# Nanobody design review: the helical face of a YigF family protein

The target, a YigF family translation initiation factor from Alphaproteobacteria: MTRAKVPVNNSWGEAIGYSRAIRAGNIIIVSGTTATGPDGSLHPGDAEGQTIEILDRIGAVLRELDASIDDVVETRIFLRNMSDWEAVGKAHGAVFDKIRPSTTMVQAGALIDDSLLVEIAATAILAD

The starting nanobody: QVQLVESGGGSVQPGESLRLSCQASGRTFSKLVMAWYRQAPGKQRELVARITIAGTPEYGDSAWGRFTISRDNTRNTVYLQMTSLNVEDTAVYYCNGINNFARKSDPNYEYWGRGTQVTVSS

Modelled complex:
């Protein structure tokens, strides 16, 4: 089965050996996405703002693979601090209110950078 | 349906400033990544500045240090403050909005304004 990949565009991706996203047939898996900017996180201290950036980035990647946010069936949300659950949930809900994917939200031990509060992975399945 | 309407263009002398505005109709402005592009005669259209839904700006090489993009979601408006203008900045400036949540085939995916002329001449 031939797979379509969206490559990472940073030197970190070369070292780890991963794709930004993969489409295999009608299934798309989007790698964990953060609000990483040039100098750490965009919107430091602002979990809602970071989530808005993350979901916009996920949407753009899905569009590159001829899909959209409407195709998302699962989100997995990793929080640095569980106390951010409501701010993150608000931003997630604003995008997914009608789509209502299966969602996991848990606290992680760490994210790759101390300024990152949220990381989200997504799975999409295209209808015929 | 979203329509984008630019304003604030005009003729100025080198070294002067202009502020461009782009107002969106409809309720989707807050879901759009907004941008300014420009096209000079005989040139390809190029990105000037972009601003994400959450307000993060990005600038093209020609705008770096001289132009500032901002947005006001309560007024459905994106701005481009241009300073230290020179003759090379003469172009039609276009407002653009992209809904990253939409599929490319969706008519609600991307919006363009008609443009506003900026002319810099001595």
């Amino acid at each position: 089965m031939t797979r379509a990949k969206v490559p990472v565009n940073n030197s970190w991706g070369e070292a780890i050996g991963y794709s930004r996203a993969i489409r295999a047939g009608n299934i798309i898996i989007v790698s964990g996405t953060t609000a990483t900017g040039p100098d750490g996180s965009l919107h430091p201290g602002d979990a809602e703002g970071q989530t808005i950036e993350i979901l916009d980035r996920i949407g753009a990647v899905l569009r590159e693979l001829d899909a959209s946010i409407d195709d998302v069936v699962e989100t997995r949300i990793f929080l640095r601090n569980m106390s951010d659950w409501e701010a993150v949930g608000k931003a997630h809900g604003a995008v997914f209110d009608k789509i209502r994917p299966s969602t996991t939200m848990v606290q992680a031990g760490a994210l790759i950078d101390d300024s990152l509060l949220v990381e989200i992975a997504a799975t999409a399945i295209l209808a015929d | 349906q979203v329509q984008l309407v630019e304003s604030g263009g005009g003729s100025v002398q080198p070294g002067e400033s202009l502020r461009l505005s782009c107002q969106a109709s409809g309720r989707t402005f807050s879901k759009l990544v907004m941008a300014w592009y420009r096209q000079a005669p005989g040139k390809q259209r190029e990105l000037v500045a972009r601003i994400t839904i959450a307000g993060t700006p990005e600038y093209g090489d020609s705008a770096w240090g001289r132009f500032t993009i901002s947005r006001d979601n309560t007024r459905n408006t994106v701005y481009l403050q241009m300073t230290s203008l020179n003759v090379e900045d003469t172009a039609v400036y276009y407002c653009n909005g992209i809904n990253n949540f939409a599929r490319k085939s969706d008519p609600n995916y991307e919006y363009w304004g008609r443009g506003t002329q900026v002319t810099v001449s001595s």

The site centred on a target helix bearing Ile52, Glu53, Asp56 and Arg63. The binder's CDR2 met the Glu53 end and nearby target residues Leu42 and His43. From CDR3, Asn100 hydrogen-bonded to target Asp56 and Arg63, Phe101 lay against target Leu55, Asp56, Ile69 and Val95, and Arg103 formed a salt bridge with target Asp71.

All structures and binding effects described here were inferred by computation, not observed. Numbering is sequential along each chain, with no antibody scheme.

## The CDR loops along the helix

Trial 1 introduced V33W and Y109F, and computed binding went down. In CDR1, Val33 had only grazed target Asp56, whereas tryptophan hydrogen-bonded to it and reached Ala60. Binder Phe109, like the tyrosine before it, rested on target Arg63. However, binder Thr52, Thr56 and Asn100 each lost a contact, suggesting that the bulky indole disturbed its neighbours.

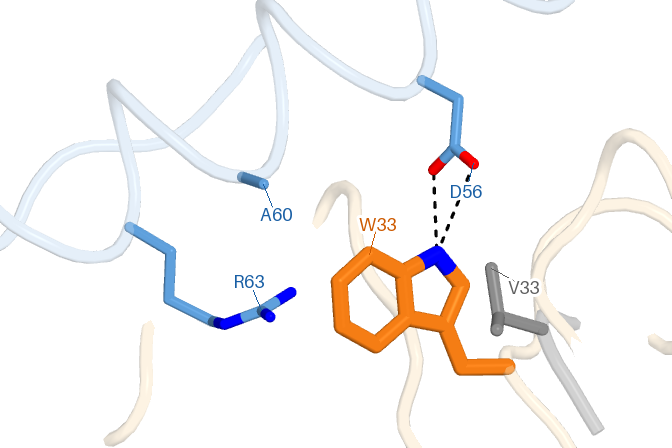
V33W beside target Asp56, Ala60 and Arg63, with the old side chain gray, the new one orange and target residues blue. In every panel, a dashed line is a polar contact in that particular model; the discussion ignores those that don't recur across predictions.

With A54R, N100T, F101H and R103T in trial 2, computed binding fell sharply. Binder Ala54 had fitted against target His43, Ile52 and Glu53, while the other positions supplied much of CDR3's grip. No reliable pose emerged to show which loss mattered.

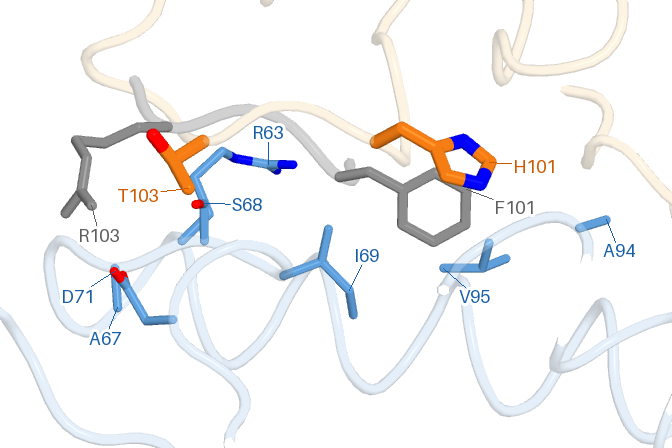
F101H and R103T overlaid on the incumbent's pose, near target Ile69, Asp71 and Val95.

Trial 3 paired T56K with N100M, and computed binding dropped steeply. Binder Thr56 had hydrogen-bonded to target His43 and Glu53. The variant's placement was uncertain, but methionine lacks the amide of binder Asn100, a plausible cost beside charged target residues.

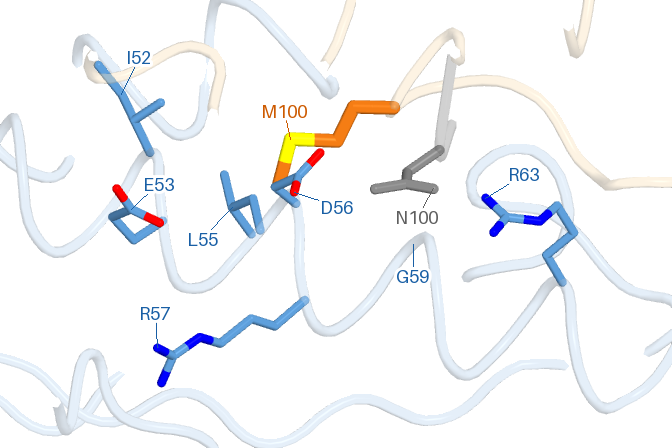
N100M superimposed on the incumbent's pose, with target Asp56, Gly59 and Arg63.

T56S, N99L, F101D and A102D, in trial 4, sent computed binding far down. Binder Asn99 and Ala102 had made little contact, but Phe101 had covered a largely hydrophobic patch. Burying aspartate there would probably be costly, although no dependable structure confirmed this.

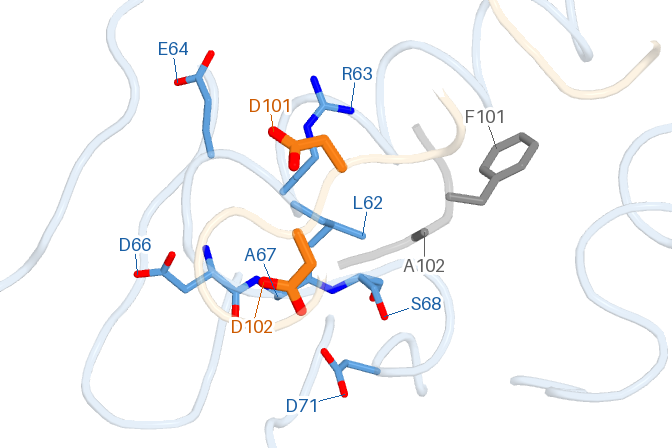
F101D and A102D laid onto the incumbent's pose, near target Arg63, Asp66 and Asp71.

## CDR2 and its neighbours at target Ile52 and Glu53

Trial 5 combined V33N, I53T, A54P and Y109K, and computed binding went down heavily. Binder Ile53 had packed against target Ile52 and Asp56. With the pose unresolved, possible causes included threonine's smaller nonpolar surface, proline's constraint on CDR2, and lysine's charge near target Arg63.

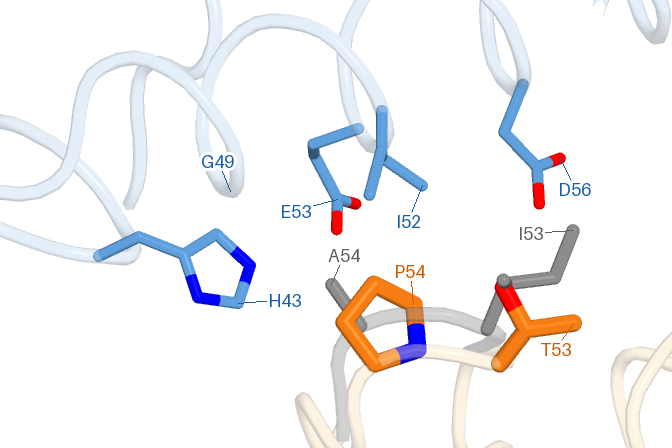
A54P and I53T with target His43, Ile52, Glu53 and Asp56.

After K31Y and T52S in trial 6, computed binding was much lower. Binder Lys31 had no steady partner, whereas Thr52 had both touched and hydrogen-bonded to target Glu53. Serine keeps the hydroxyl, so the old contacts did not readily explain so large a loss, and new ones could not be assigned.

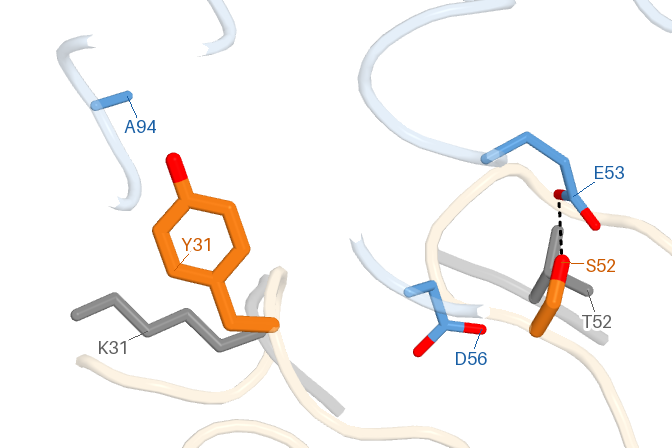
T52S and K31Y with target Glu53, Asp56 and Ala94.

## CDR3 from target Asp56 to Asp71

Trial 7 tested A54S with R103F, and computed binding fell a long way. No pose was trustworthy. Binder Arg103 had engaged target Asp71 and the backbone of Asp66, and phenylalanine offers neither the charge nor the side-chain donors for that role, making it the likelier cause.

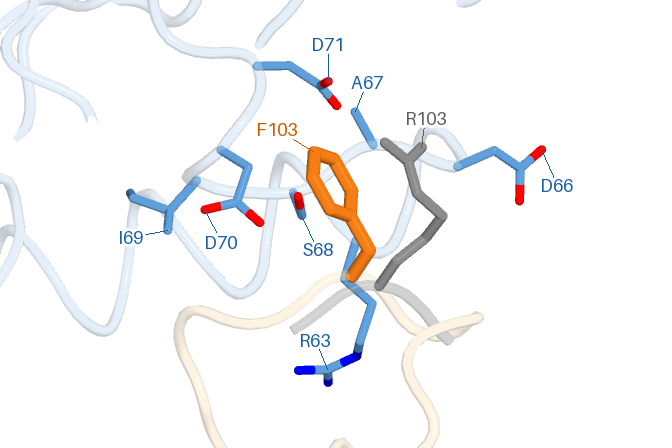
R103F overlaid on the incumbent's pose, beside target Asp66, Asp70 and Asp71.

In trial 8, I53T, N99T, N100D and F101L lowered computed binding greatly. The variant could not be placed with confidence. Binder Asp100 may have been repelled by target Asp56, and leucine may have covered the hydrophobic patch less fully than phenylalanine.

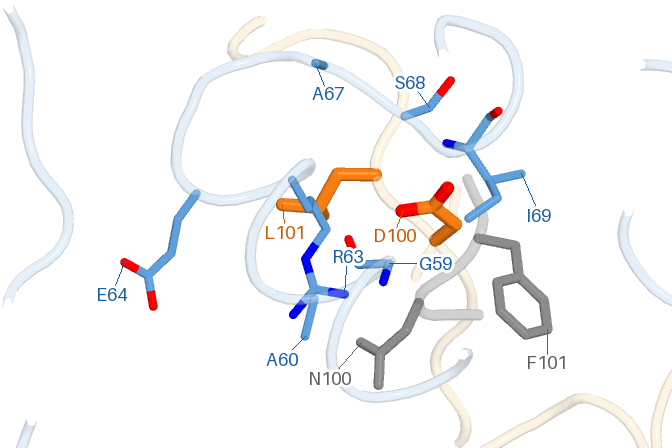
F101L and N100D laid onto the incumbent's pose, with target Gly59, Ala60, Arg63 and Ile69.

V33A, T52S, N100G and P107A made up trial 9, where computed binding plunged. Glycine removed the binder amide that had linked target Asp56 and Arg63. Binder Pro107 had no lasting contact, but replacing it may have loosened CDR3 further. No clear pose formed, and the starting design remained the incumbent.

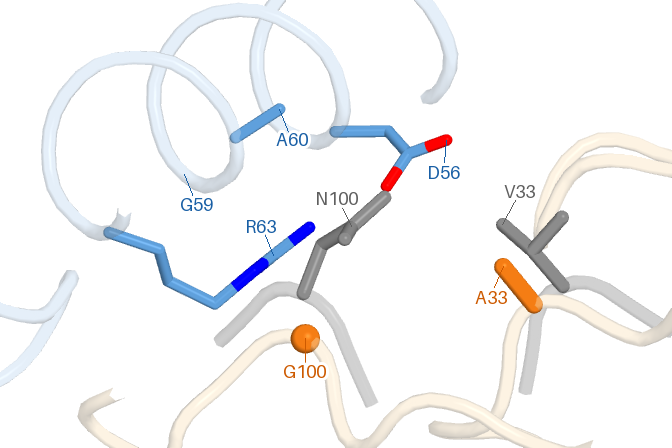
N100G and V33A with target Asp56, Gly59, Ala60 and Arg63.

## The flanks at target Glu53 and Arg63

Trial 10 brought together A54S and Y109D, and computed binding went up. Binder Ser54 kept alanine's contact with target His43 and added a hydrogen bond to Glu53. Binder Asp109 made a salt bridge with target Arg63, where tyrosine had merely packed. The pose shifted, bringing binder Ile98 onto Arg63 and costing binder Thr52 and Thr56 hydrogen bonds.

The new polar pairings probably outweighed those losses, and both mutations entered the incumbent. Serine's acceptance here also pointed to R103F as the liability in trial 7.

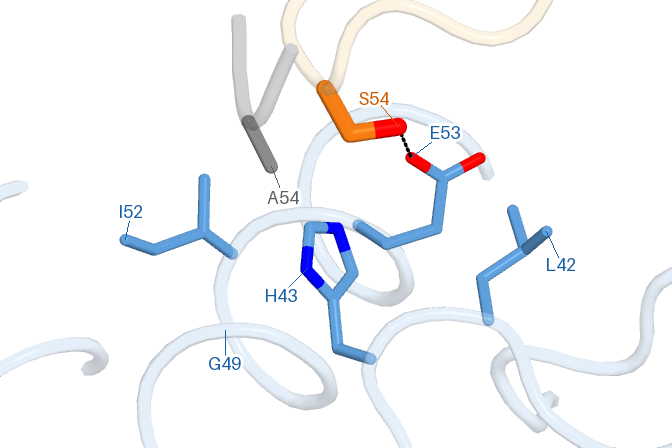
A54S among target Leu42, His43, Ile52 and Glu53.

Adding T56Y and I98E in trial 11 moved computed binding down. In an altered pose, binder Tyr56 lay against target Arg57, whereas threonine had touched Leu42. Binder Glu98 contacted target Arg63 without a salt bridge, and binder Glu110 lost its own bridge to that arginine, so the added charge may have gone uncompensated.

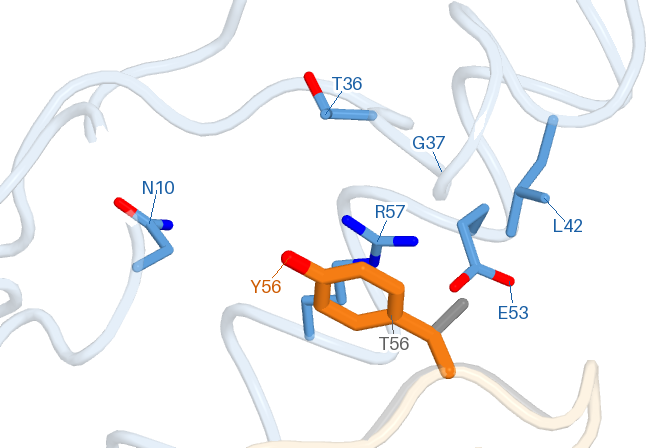
T56Y with the old binder laid onto the new pose, near target Leu42, Glu53 and Arg57.

For T52E and F101Y, trial 12, computed binding came out far lower. Binder Thr52 had by then only brushed target Glu53, and glutamate put a negative charge close to both Glu53 and Asp56. Although the binder moved, Tyr101 still covered the hydrophobic patch. Repulsion seemed the better explanation, but a cost from tyrosine's hydroxyl could not be excluded.

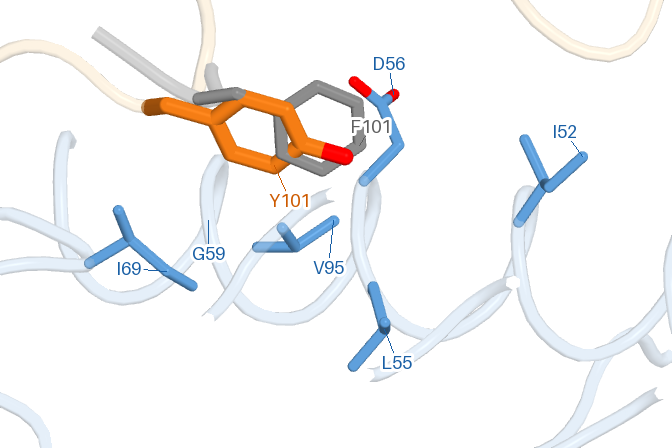
F101Y against target Leu55, Asp56, Ile69 and Val95.

## The helix centre and its surrounding loops

Trial 13 applied N100E and R103L, and computed binding declined steeply. In the incumbent, Asn100 hydrogen-bonded to target Asp56 and Arg103 paired with target Asp70. Adding an acid and removing a base probably suited neither partner, though the new geometry was undetermined.

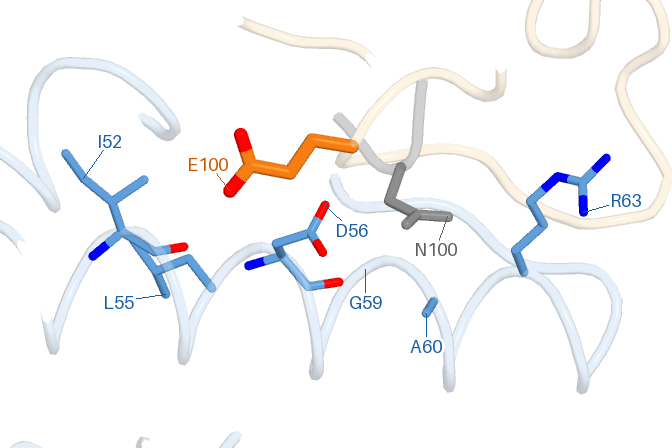
N100E superimposed on the incumbent's pose, with target Asp56, Gly59, Ala60 and Arg63.

S54Q and N100R took computed binding far down in trial 14. Binder Ser54 had sat against target His43 and Glu53, and Asn100 against target Gly59 and Ala60. Longer side chains may not have fitted so near the helix, but no credible pose was available to check.

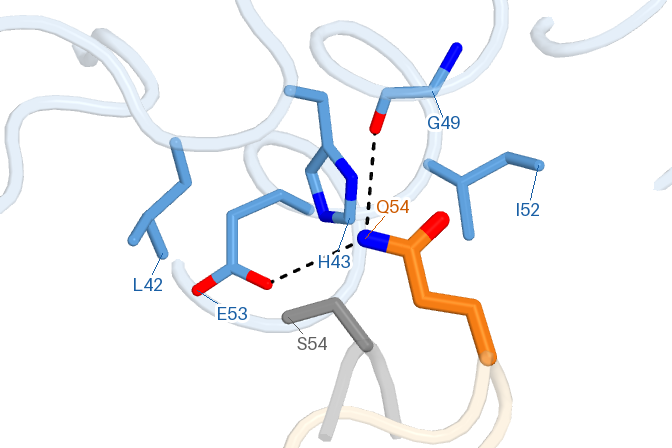
S54Q beside target His43, Gly49, Ile52 and Glu53.

Trial 15 carried I53V, T56Y, I98E and P107G, and computed binding rose. The pose shifted, and binder Val53 kept isoleucine's contact with target Asp56, while binder Ser54 took over the packing against target Ile52. Binder Tyr56 rested on target Leu42, and Glu98 formed a salt bridge with target Arg63. Binder Gly107 made no steady contact, and Arg103 lost its bridge to target Asp70.

Because T56Y and I98E had lowered computed binding as a pair, I53V, P107G or both made the difference, perhaps by letting the loops settle differently. All four mutations passed into the incumbent.

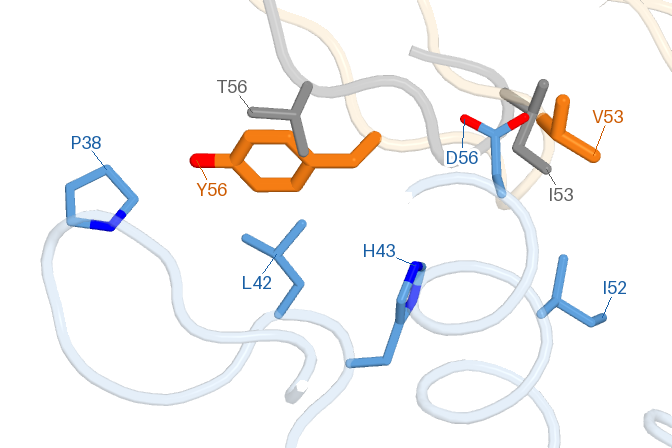
I53V and T56Y with target Leu42, His43, Ile52 and Asp56.

In trial 16, A102W and D109E drove computed binding sharply down. Binder Ala102 had skimmed target Arg63, Ala67 and Ser68, where tryptophan may have lacked room. Binder Glu109 preserved the charge but perhaps not the geometry of aspartate's bridge to Arg63. The complex was too uncertain to distinguish these explanations.

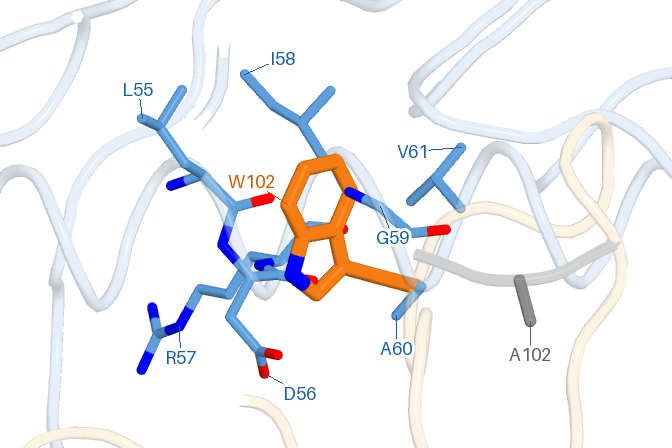
A102W overlaid on the incumbent's pose, near target Asp56, Gly59 and Ala60.

## The whole interface

The best design came from trial 15: QVQLVESGGGSVQPGESLRLSCQASGRTFSKLVMAWYRQAPGKQRELVARITVSGYPEYGDSAWGRFTISRDNTRNTVYLQMTSLNVEDTAVYYCNGENNFARKSDGNDEYWGRGTQVTVSS

It carried I53V, A54S, T56Y, I98E, P107G and Y109D. Its computed binding stood far above that of the start, and its interface was confidently predicted.

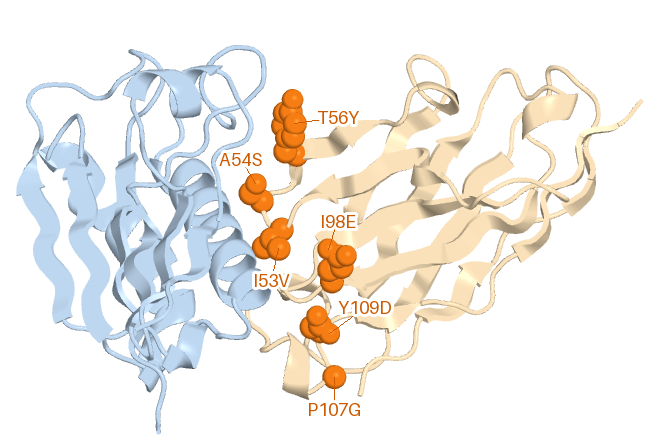
The final complex, with the target pale blue, the binder pale orange and side chains that differ from the start as orange spheres.

In CDR3, the predictions favored a compact amide, Asn100, between target Asp56 and Arg63, and an aromatic Phe101 on target Leu55, Ile69 and Val95. They also favored complementary charges: binder Arg103 by target Asp66 and Asp71, and binder Glu98 and Asp109 around target Arg63. In CDR2, they favored the small hydroxyl side chains of Thr52 and Ser54 at target Glu53, with binder Tyr56 on target Leu42. The Tyr56 and Glu98 pair was favored only alongside Val53 and Gly107.

The predictions disfavored designs that replaced binder Asn100, Phe101 or Arg103, put acids at binder positions 52 or 100, or added long or bulky side chains at 54 or 102. Every trial combined mutations, so these preferences were inferred from sets of changes.